The target is a helix-turn-helix transcriptional regulator from Clostridiaceae, possibly a single domain of it.

Target sequence: MQTDNKKIIGANIKKARKSKSMTQLEVAEKINISRNYLSDLENGRYAPSSEKLLLLAKCLELDVNKILKQIEM

Starting nanobody, numbered sequentially along the chain: QVQLVESGGGSVQAGGSLRLSCAASGNINSDFRAGWFRQGPGKEREGVASIIVLFGYTYYTDSVKGRFTISQDNAKNTIYLQMNSLKPEDTAMYFCAGPNNFLVTLRNPEGYAYWGRGTQVTVSS

Modelled complex:
């Protein structure tokens, strides 16, 4: 079974958001997306664009290189 | 829509170097991941190297790690594959490819929507 890259990214976003004690609404407002879209990203229903991933990384201090390494593994 | 054209193939002695180019038309910027694949005589097509344009993130299959370098020139919409210390086993048709999104890896060639026609690399012993 092939690893689901959307779920890998979503899990990292959710973990980082919770570790900063931020709501989905707070994060979504900071990067100008809907809360529903952020929920879809966190649950792995959609992949973010590379630009949205960059914005999330700035907001949540995600380690993008670590996430990309997990996808390649 | 993206069109990809490879160049730079040729014949070289073992230990030599070649630089492949992949010129892209269309938008290869934000979401684009470029990959190099190769297919040797009687072999299945295999991934070689990839780059995610926005992050500059590179990945190499183990057989080329340390010998090949993928890079980009965004001003020219061009992706390069520098191939050093070439071996006869590197003999193959080399293809530049682009996936539908930057999350598709070399393990999933079926997710690559844009393919060049290929450029032949022949390494003699």
């Amino acid at each position: 079974m092939q690893t689901d890259n959307k779920k890998i990214i979503g899990a990292n976003i959710k973990k980082a958001r919770k570790s900063k004690s931020m709501t989905q609404l707070e994060v979504a407002e900071k990067i100008n997306i809907s809360r529903n879209y952020l929920s879809d990203l966190e649950n792995g229903r959609y992949a973010p664009s590379s630009e949205k991933l960059l914005l999330l990384a700035k907001c949540l201090e995600l380690d993008v290189n670590k996430i990309l390494k997990q996808i390649e593994m | 829509q993206v069109q990809l054209v490879e160049s730079g193939g040729g014949s070289v002695q073992a230990g030599g170097s070649l630089r492949l180019s992949c010129a892209a038309s269309g938008n290869i910027n934000s979401d684009f991941r470029a990959g190099w694949f190769r297919q040797g005589p009687g072999k299945e097509r295999e991934g070689v190297a990839s780059i995610i344009v926005l992050f500059g993130y590179t990945y190499y299959t183990d057989s080329v790690k340390g010998r090949f370098t993928i890079s980009q020139d965004n001003a020219k919409n061009t992706i390069y594959l520098q191939m050093n210390s070439l071996k006869p086993e590197d003999t193959a048709m080399y293809f530049c490819a682009g996936p539908n999104n930057f999350l598709v890896t070399l393990r999933n060639p079926e997710g690559y929507a844009y393919w060049g026609r290929g450029t032949q690399v022949t390494v003699s012993s």

All structures and outcomes here are computational predictions, not measurements.

## Design 1: S30L+I52R

Binder S30, in CDR1, hydrogen-bonds to target S50 and E51, while I52, in CDR2, rests against target L68. Applied to the starting binder, S30L+I52R is predicted to be highly detrimental to binding. No reliable pose emerges. Removing a hydrogen-bonding hydroxyl or pushing a charge against a leucine could each be responsible. The starting binder remains the template.

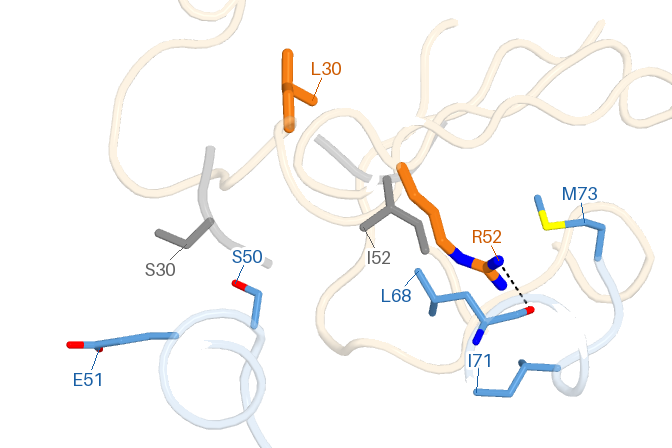
S30L+I52R near target S50, E51 and L68, with old side chains gray, new ones orange and target residues blue. Each close-up shows one of several predicted models, with close polar atoms joined by dashes; the discussion ignores those that don't recur across predictions.

## Design 2: T105R+P109I

In CDR3, T105 lies against target I71 and E72, and P109 has no lasting target contact. Following T105R+P109I, the binder is predicted to bind more strongly. R105 keeps both contacts and hydrogen-bonds to the backbone of target M73, while I109 stays off the interface. Arginine's reach and charge plausibly suit this acidic end of the target, though neither substitution is tested alone. This design becomes the template.

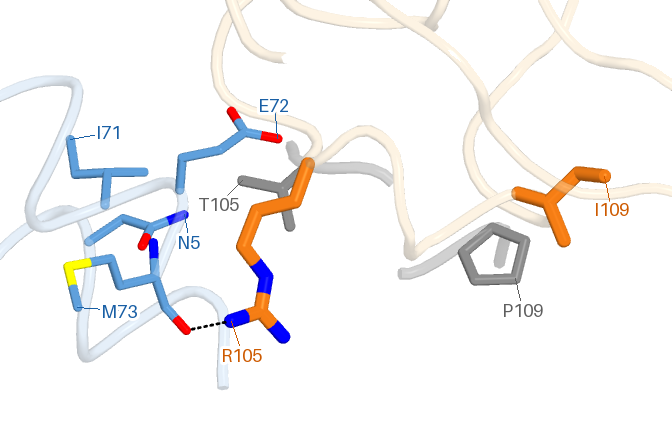
T105R+P109I, with target I71, E72 and M73.

## Design 3: Y57R+Y59F

Both tyrosines are in CDR2, where Y57 touches target N65, L68 and K69, and Y59 touches E72. The Y57R+Y59F change hurts predicted binding. R57 retains only L68, F59 shifts to I71 and M73, and the salt bridge from binder R33 to target E72 disappears. Arginine may sit poorly near K69, or the tyrosine hydroxyl may be missed near E72. The pair is dropped.

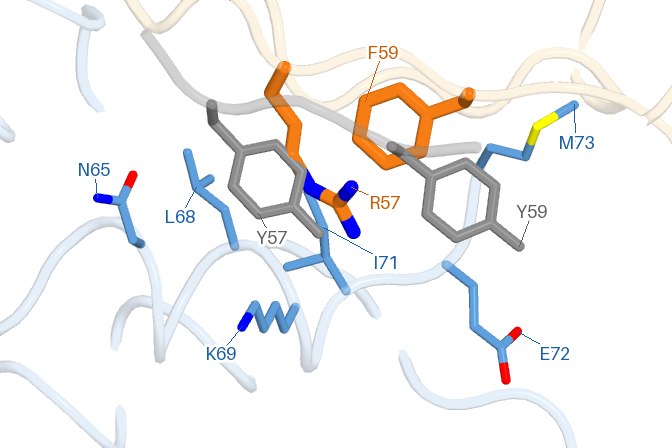
Y57R+Y59F, with target N65, L68, K69, I71, E72 and M73.

## Design 4: R33T

R33, in CDR1, forms a salt bridge with target E72. Variant R33T behaves as a compromised binder in the model. Threonine makes no steady target contact, and binder Y59 also leaves E72. A short, neutral side chain probably cannot replace the charge pairing, so R33 stays.

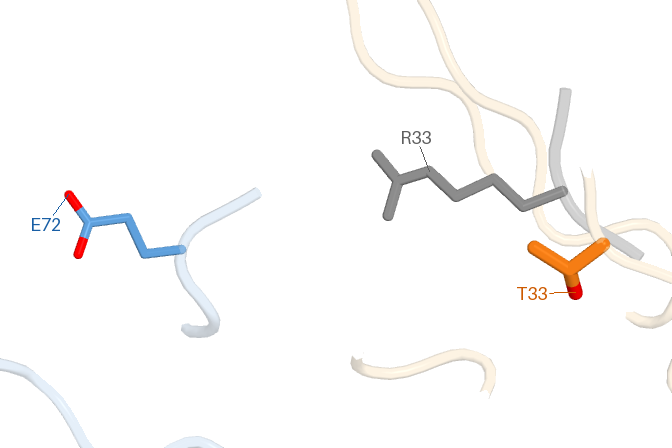
R33T, with target E72.

## Design 5: R33D

Aspartate now replaces the same arginine that pairs with target E72. One would expect the R33D variant to bind far more weakly than the template. D33 has no stable contact, and binder S30 and D31 lose their hydrogen bonds involving backbone at target S50. Repulsion from E72, added to the missing salt bridge, would explain why aspartate fares worse than threonine. The template is unchanged.

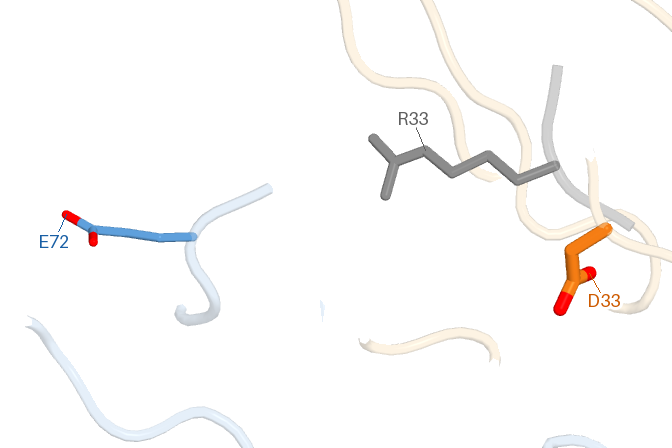
R33D, with target E72.

## Design 6: L103S

L103, in CDR3, nestles against I9 in the target's N-terminal helix. Under L103S, predicted binding is much worse, and the model cannot place the binder with confidence. Serine is small and polar, so it likely leaves this hydrophobic spot uncovered. L103 is retained.

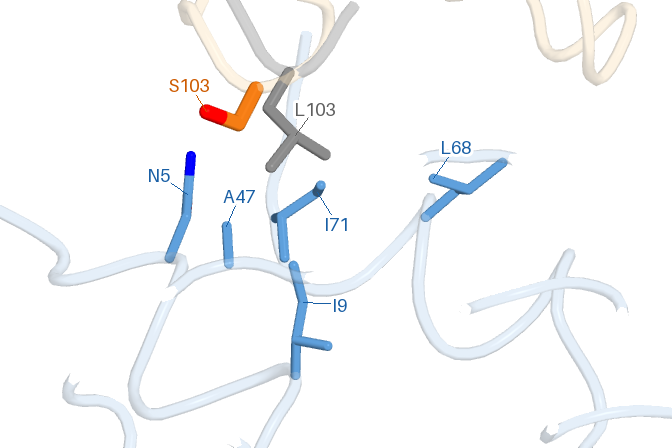
L103S, with target N5, I9, A47, L68 and I71.

## Design 7: F102Y

The ring of CDR3 residue F102 sits against target S49 and S50. F102Y is predicted to be beneficial for binding. Tyrosine keeps those contacts, also meets L53 and L68, and hydrogen-bonds to the backbone of target P48. Its hydroxyl likely anchors the ring to this loop without sacrificing aromatic packing. Y102 joins the template.

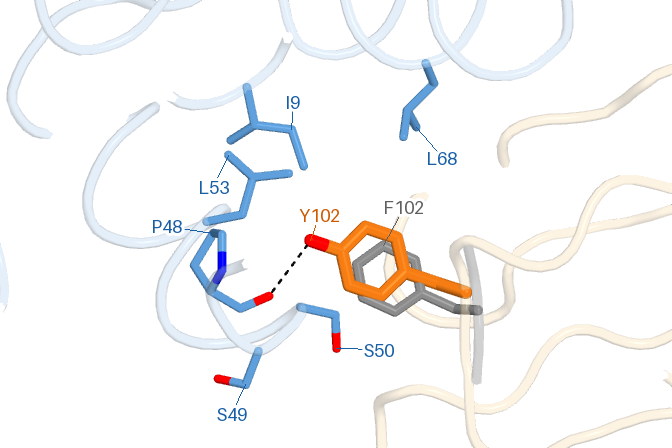
F102Y, with target P48, S49, S50, L53 and L68.

## Design 8: R33I+L103R

In the template, R33 pairs with target E72, and L103 contacts target I9 and I71. Following R33I+L103R, the binder is expected to bind far more weakly, with no trustworthy pose. Isoleucine cannot form the salt bridge, and arginine brings charge to a nonpolar patch. Both positions have already proved sensitive, so either could contribute. Neither substitution is kept.

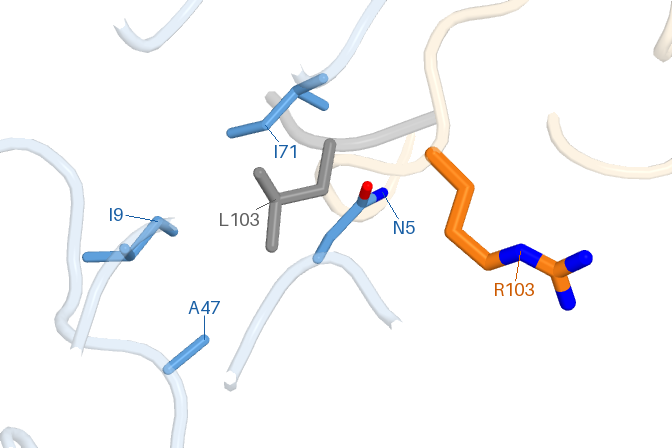
L103R laid onto the earlier design's pose, with target N5, I9, A47 and I71.

## Design 9: L106G

L106, in CDR3, hydrogen-bonds to target E72 through its own backbone. The L106G change severely hurts predicted binding. Glycine preserves that bond, yet binder S30 loses its hold on target S50 and E51. The local contacts do not explain the loss, but leucine may support the CDR3 conformation that flexible glycine would loosen. L106 stays.

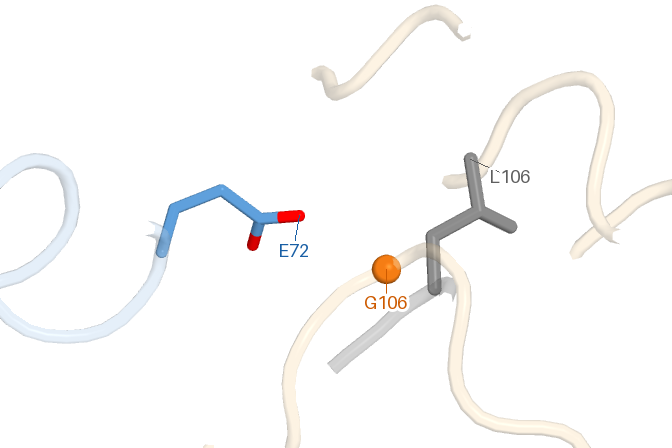
L106G, with target E72.

## Design 10: P99V

P99, near the start of CDR3, has no persistent contact with the target. Variant P99V behaves as a greatly improved binder in the prediction. Valine makes no steady contact either, and binder R105 even gives up target I71 and M73. The contacts offer no explanation, although removing proline's backbone constraint might let the loop settle more favorably. This design becomes the template.

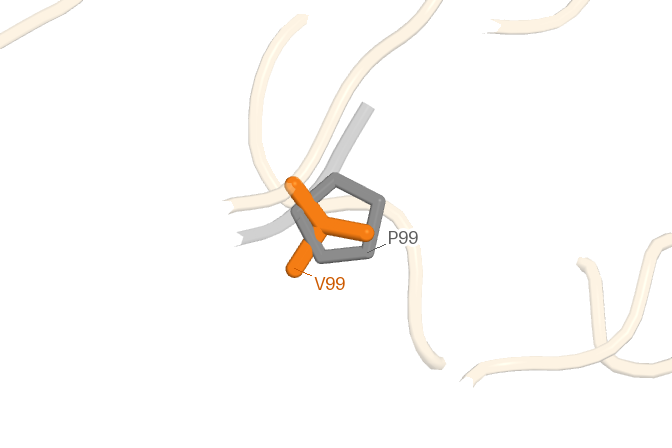
P99V, with no target residue close enough to be drawn.

## Design 11: V104T

V104 lies between contacting CDR3 residues but does not steadily touch the target. One would expect the V104T variant to bind about as tightly as the template. Threonine also stays clear of the target, and its valine-like shape probably leaves the loop undisturbed. The template keeps V104.

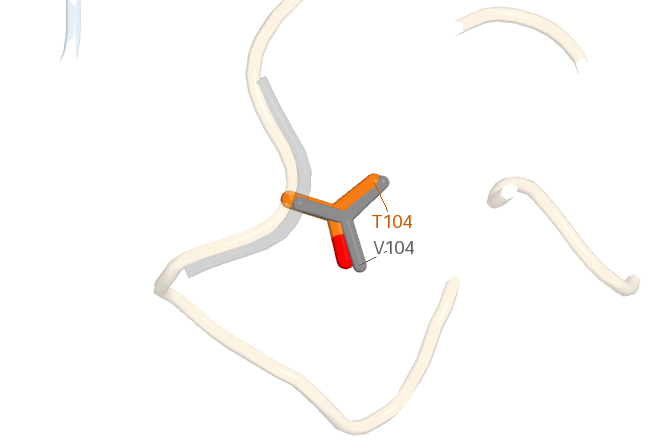
V104T, with no target residue close enough to be drawn.

## Design 12: D31H

D31, in CDR1, hydrogen-bonds to the side chain and backbone of target S50. Under D31H, modelled binding is much worse. Histidine still bonds to both and adds packing against S49 and S50. However, binder L54 loses target E51, Y57 loses N65, and Y102 loses S49. The bulkier ring may displace its neighbors, and aspartate's charge may better suit the start of the target helix here. D31 is retained.

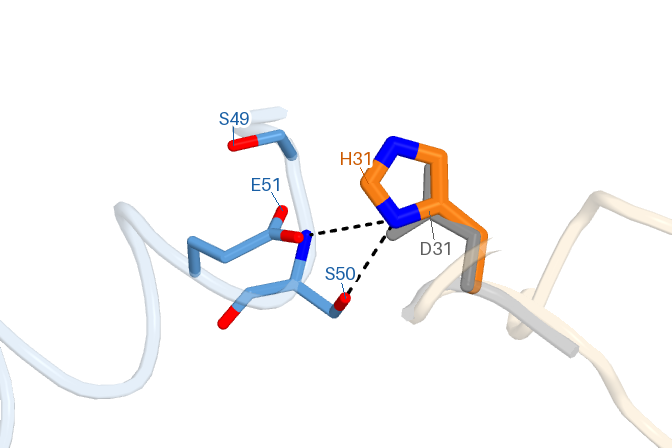
D31H, with target S49, S50 and E51.

## Design 13: L54I+G56N

In CDR2, binder L54 leans on target S50 and E51, while G56 makes no regular contact. L54I+G56N is predicted to be roughly neutral for binding. I54 keeps both contacts and also reaches the target's own L54, while N56 remains off the interface. The added packing brings no evident gain, and the template stands.

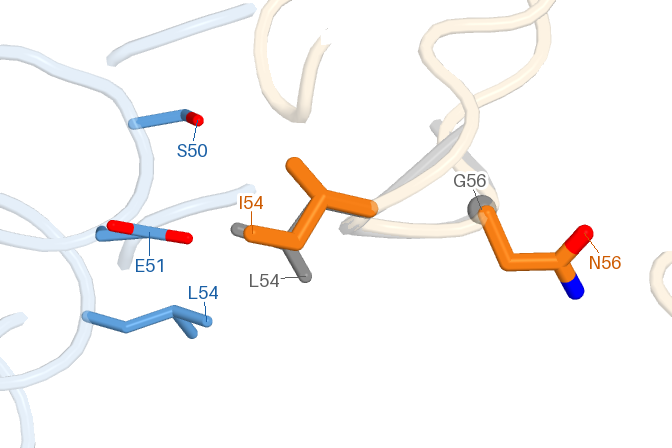
Binder L54I+G56N, with target S50, E51 and L54.

## Design 14: G56N

Here G56, which has no lasting target contact, is changed alone. Following G56N, predicted binding is about as strong as before. Asparagine does not engage the target either, and it readily adopts the turn conformations common for glycine, which may explain the tolerance. It is not carried forward.

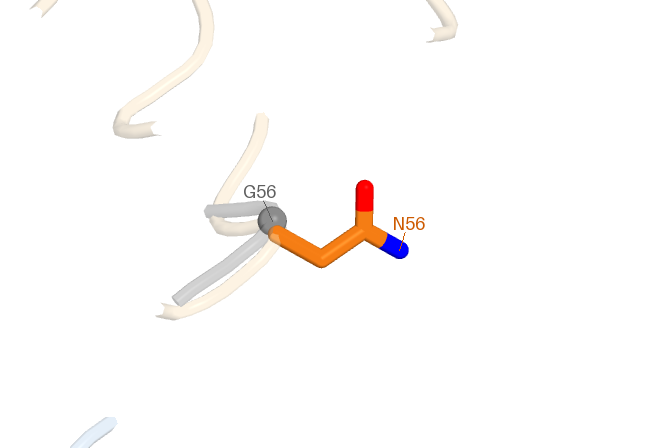
G56N, with no target residue close enough to be drawn.

## Design 15: L54I

Binder L54, which contacts target S50 and E51, is likewise changed alone. The L54I change is essentially neutral for computed binding. Isoleucine touches the same residues, this time without reaching target L54. Similar size and hydrophobicity seem to suffice here, and the template keeps its leucine.

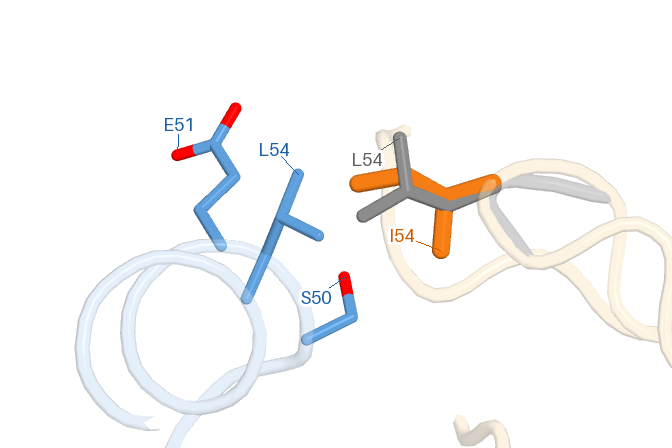
Binder L54I, with target S50, E51 and L54.

## Design 16: I52F+R105Q

I52, in CDR2, contacts target L68, and R105, in CDR3, contacts target E72. Variant I52F+R105Q behaves as a weaker binder in the model. F52 additionally touches S50, and Q105 keeps E72 while packing against I71 and hydrogen-bonding to its backbone. Meanwhile, binder S30 and L54 stop packing against target E51, and F55 leaves S50. Crowding by phenylalanine or loss of positive charge near E72 could be the cause. Neither substitution is adopted.

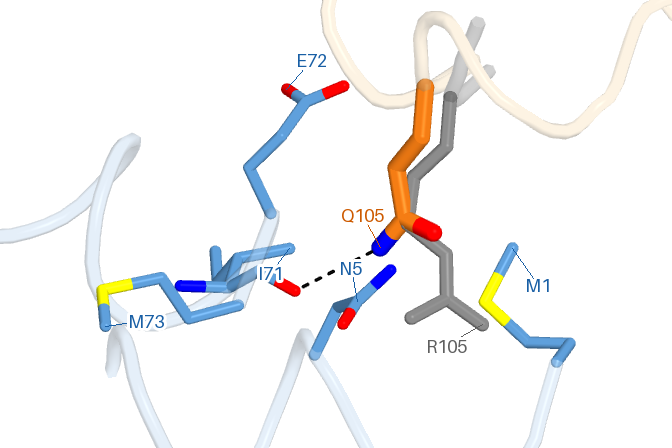
R105Q, with target N5, I71, E72 and M73.

## The final binder

The best overall is design 10, which carries P99V+F102Y+T105R+P109I. It is predicted to bind far better than the starting nanobody, with a confidently modelled interface.

Final sequence: QVQLVESGGGSVQAGGSLRLSCAASGNINSDFRAGWFRQGPGKEREGVASIIVLFGYTYYTDSVKGRFTISQDNAKNTIYLQMNSLKPEDTAMYFCAGVNNYLVRLRNIEGYAYWGRGTQVTVSS

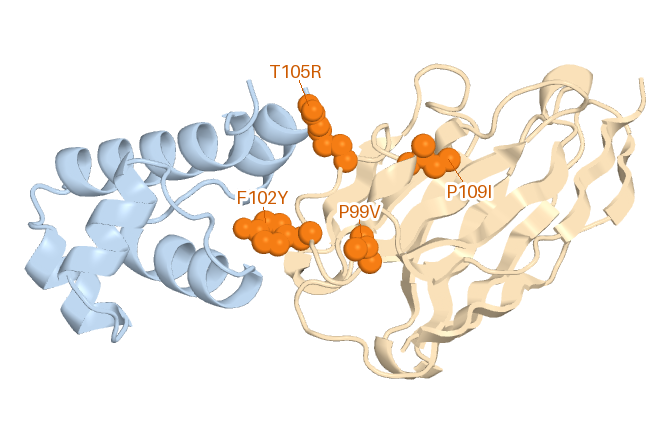
The final complex, with the target pale blue, the binder pale orange and side chains that differ from the start as orange spheres.

## What this target wants

The predictions favor hydrophobic and aromatic side chains over the target's helices. Binder L103 covers target I9 and I71, while I52, Y57 and F55 gather around target L68. F55 also spans target S50, L53, L54 and V64, though it is never varied. Tyrosine is preferred to phenylalanine at binder position 102, where it both packs and bonds to the target's P48 backbone.

Polar contacts flank this surface. Small hydrogen-bonding residues, binder S30 and D31, meet target S50, with S30 also holding E51. Target E72 favors arginine at binder position 33 and is further surrounded by Y59, R105 and the backbone of L106.

Side chains away from the target matter too, with valine favored over proline at binder position 99 and leucine over glycine at 106. Conservative substitutions at 54, 56 and 104 make little difference. The predictions argue against a neutral or, especially, acidic residue at 33, histidine at 31, and serine at 103. Designs that bring arginine into the hydrophobic contacts at 52, 57 or 103 also fare poorly, although each includes a second substitution.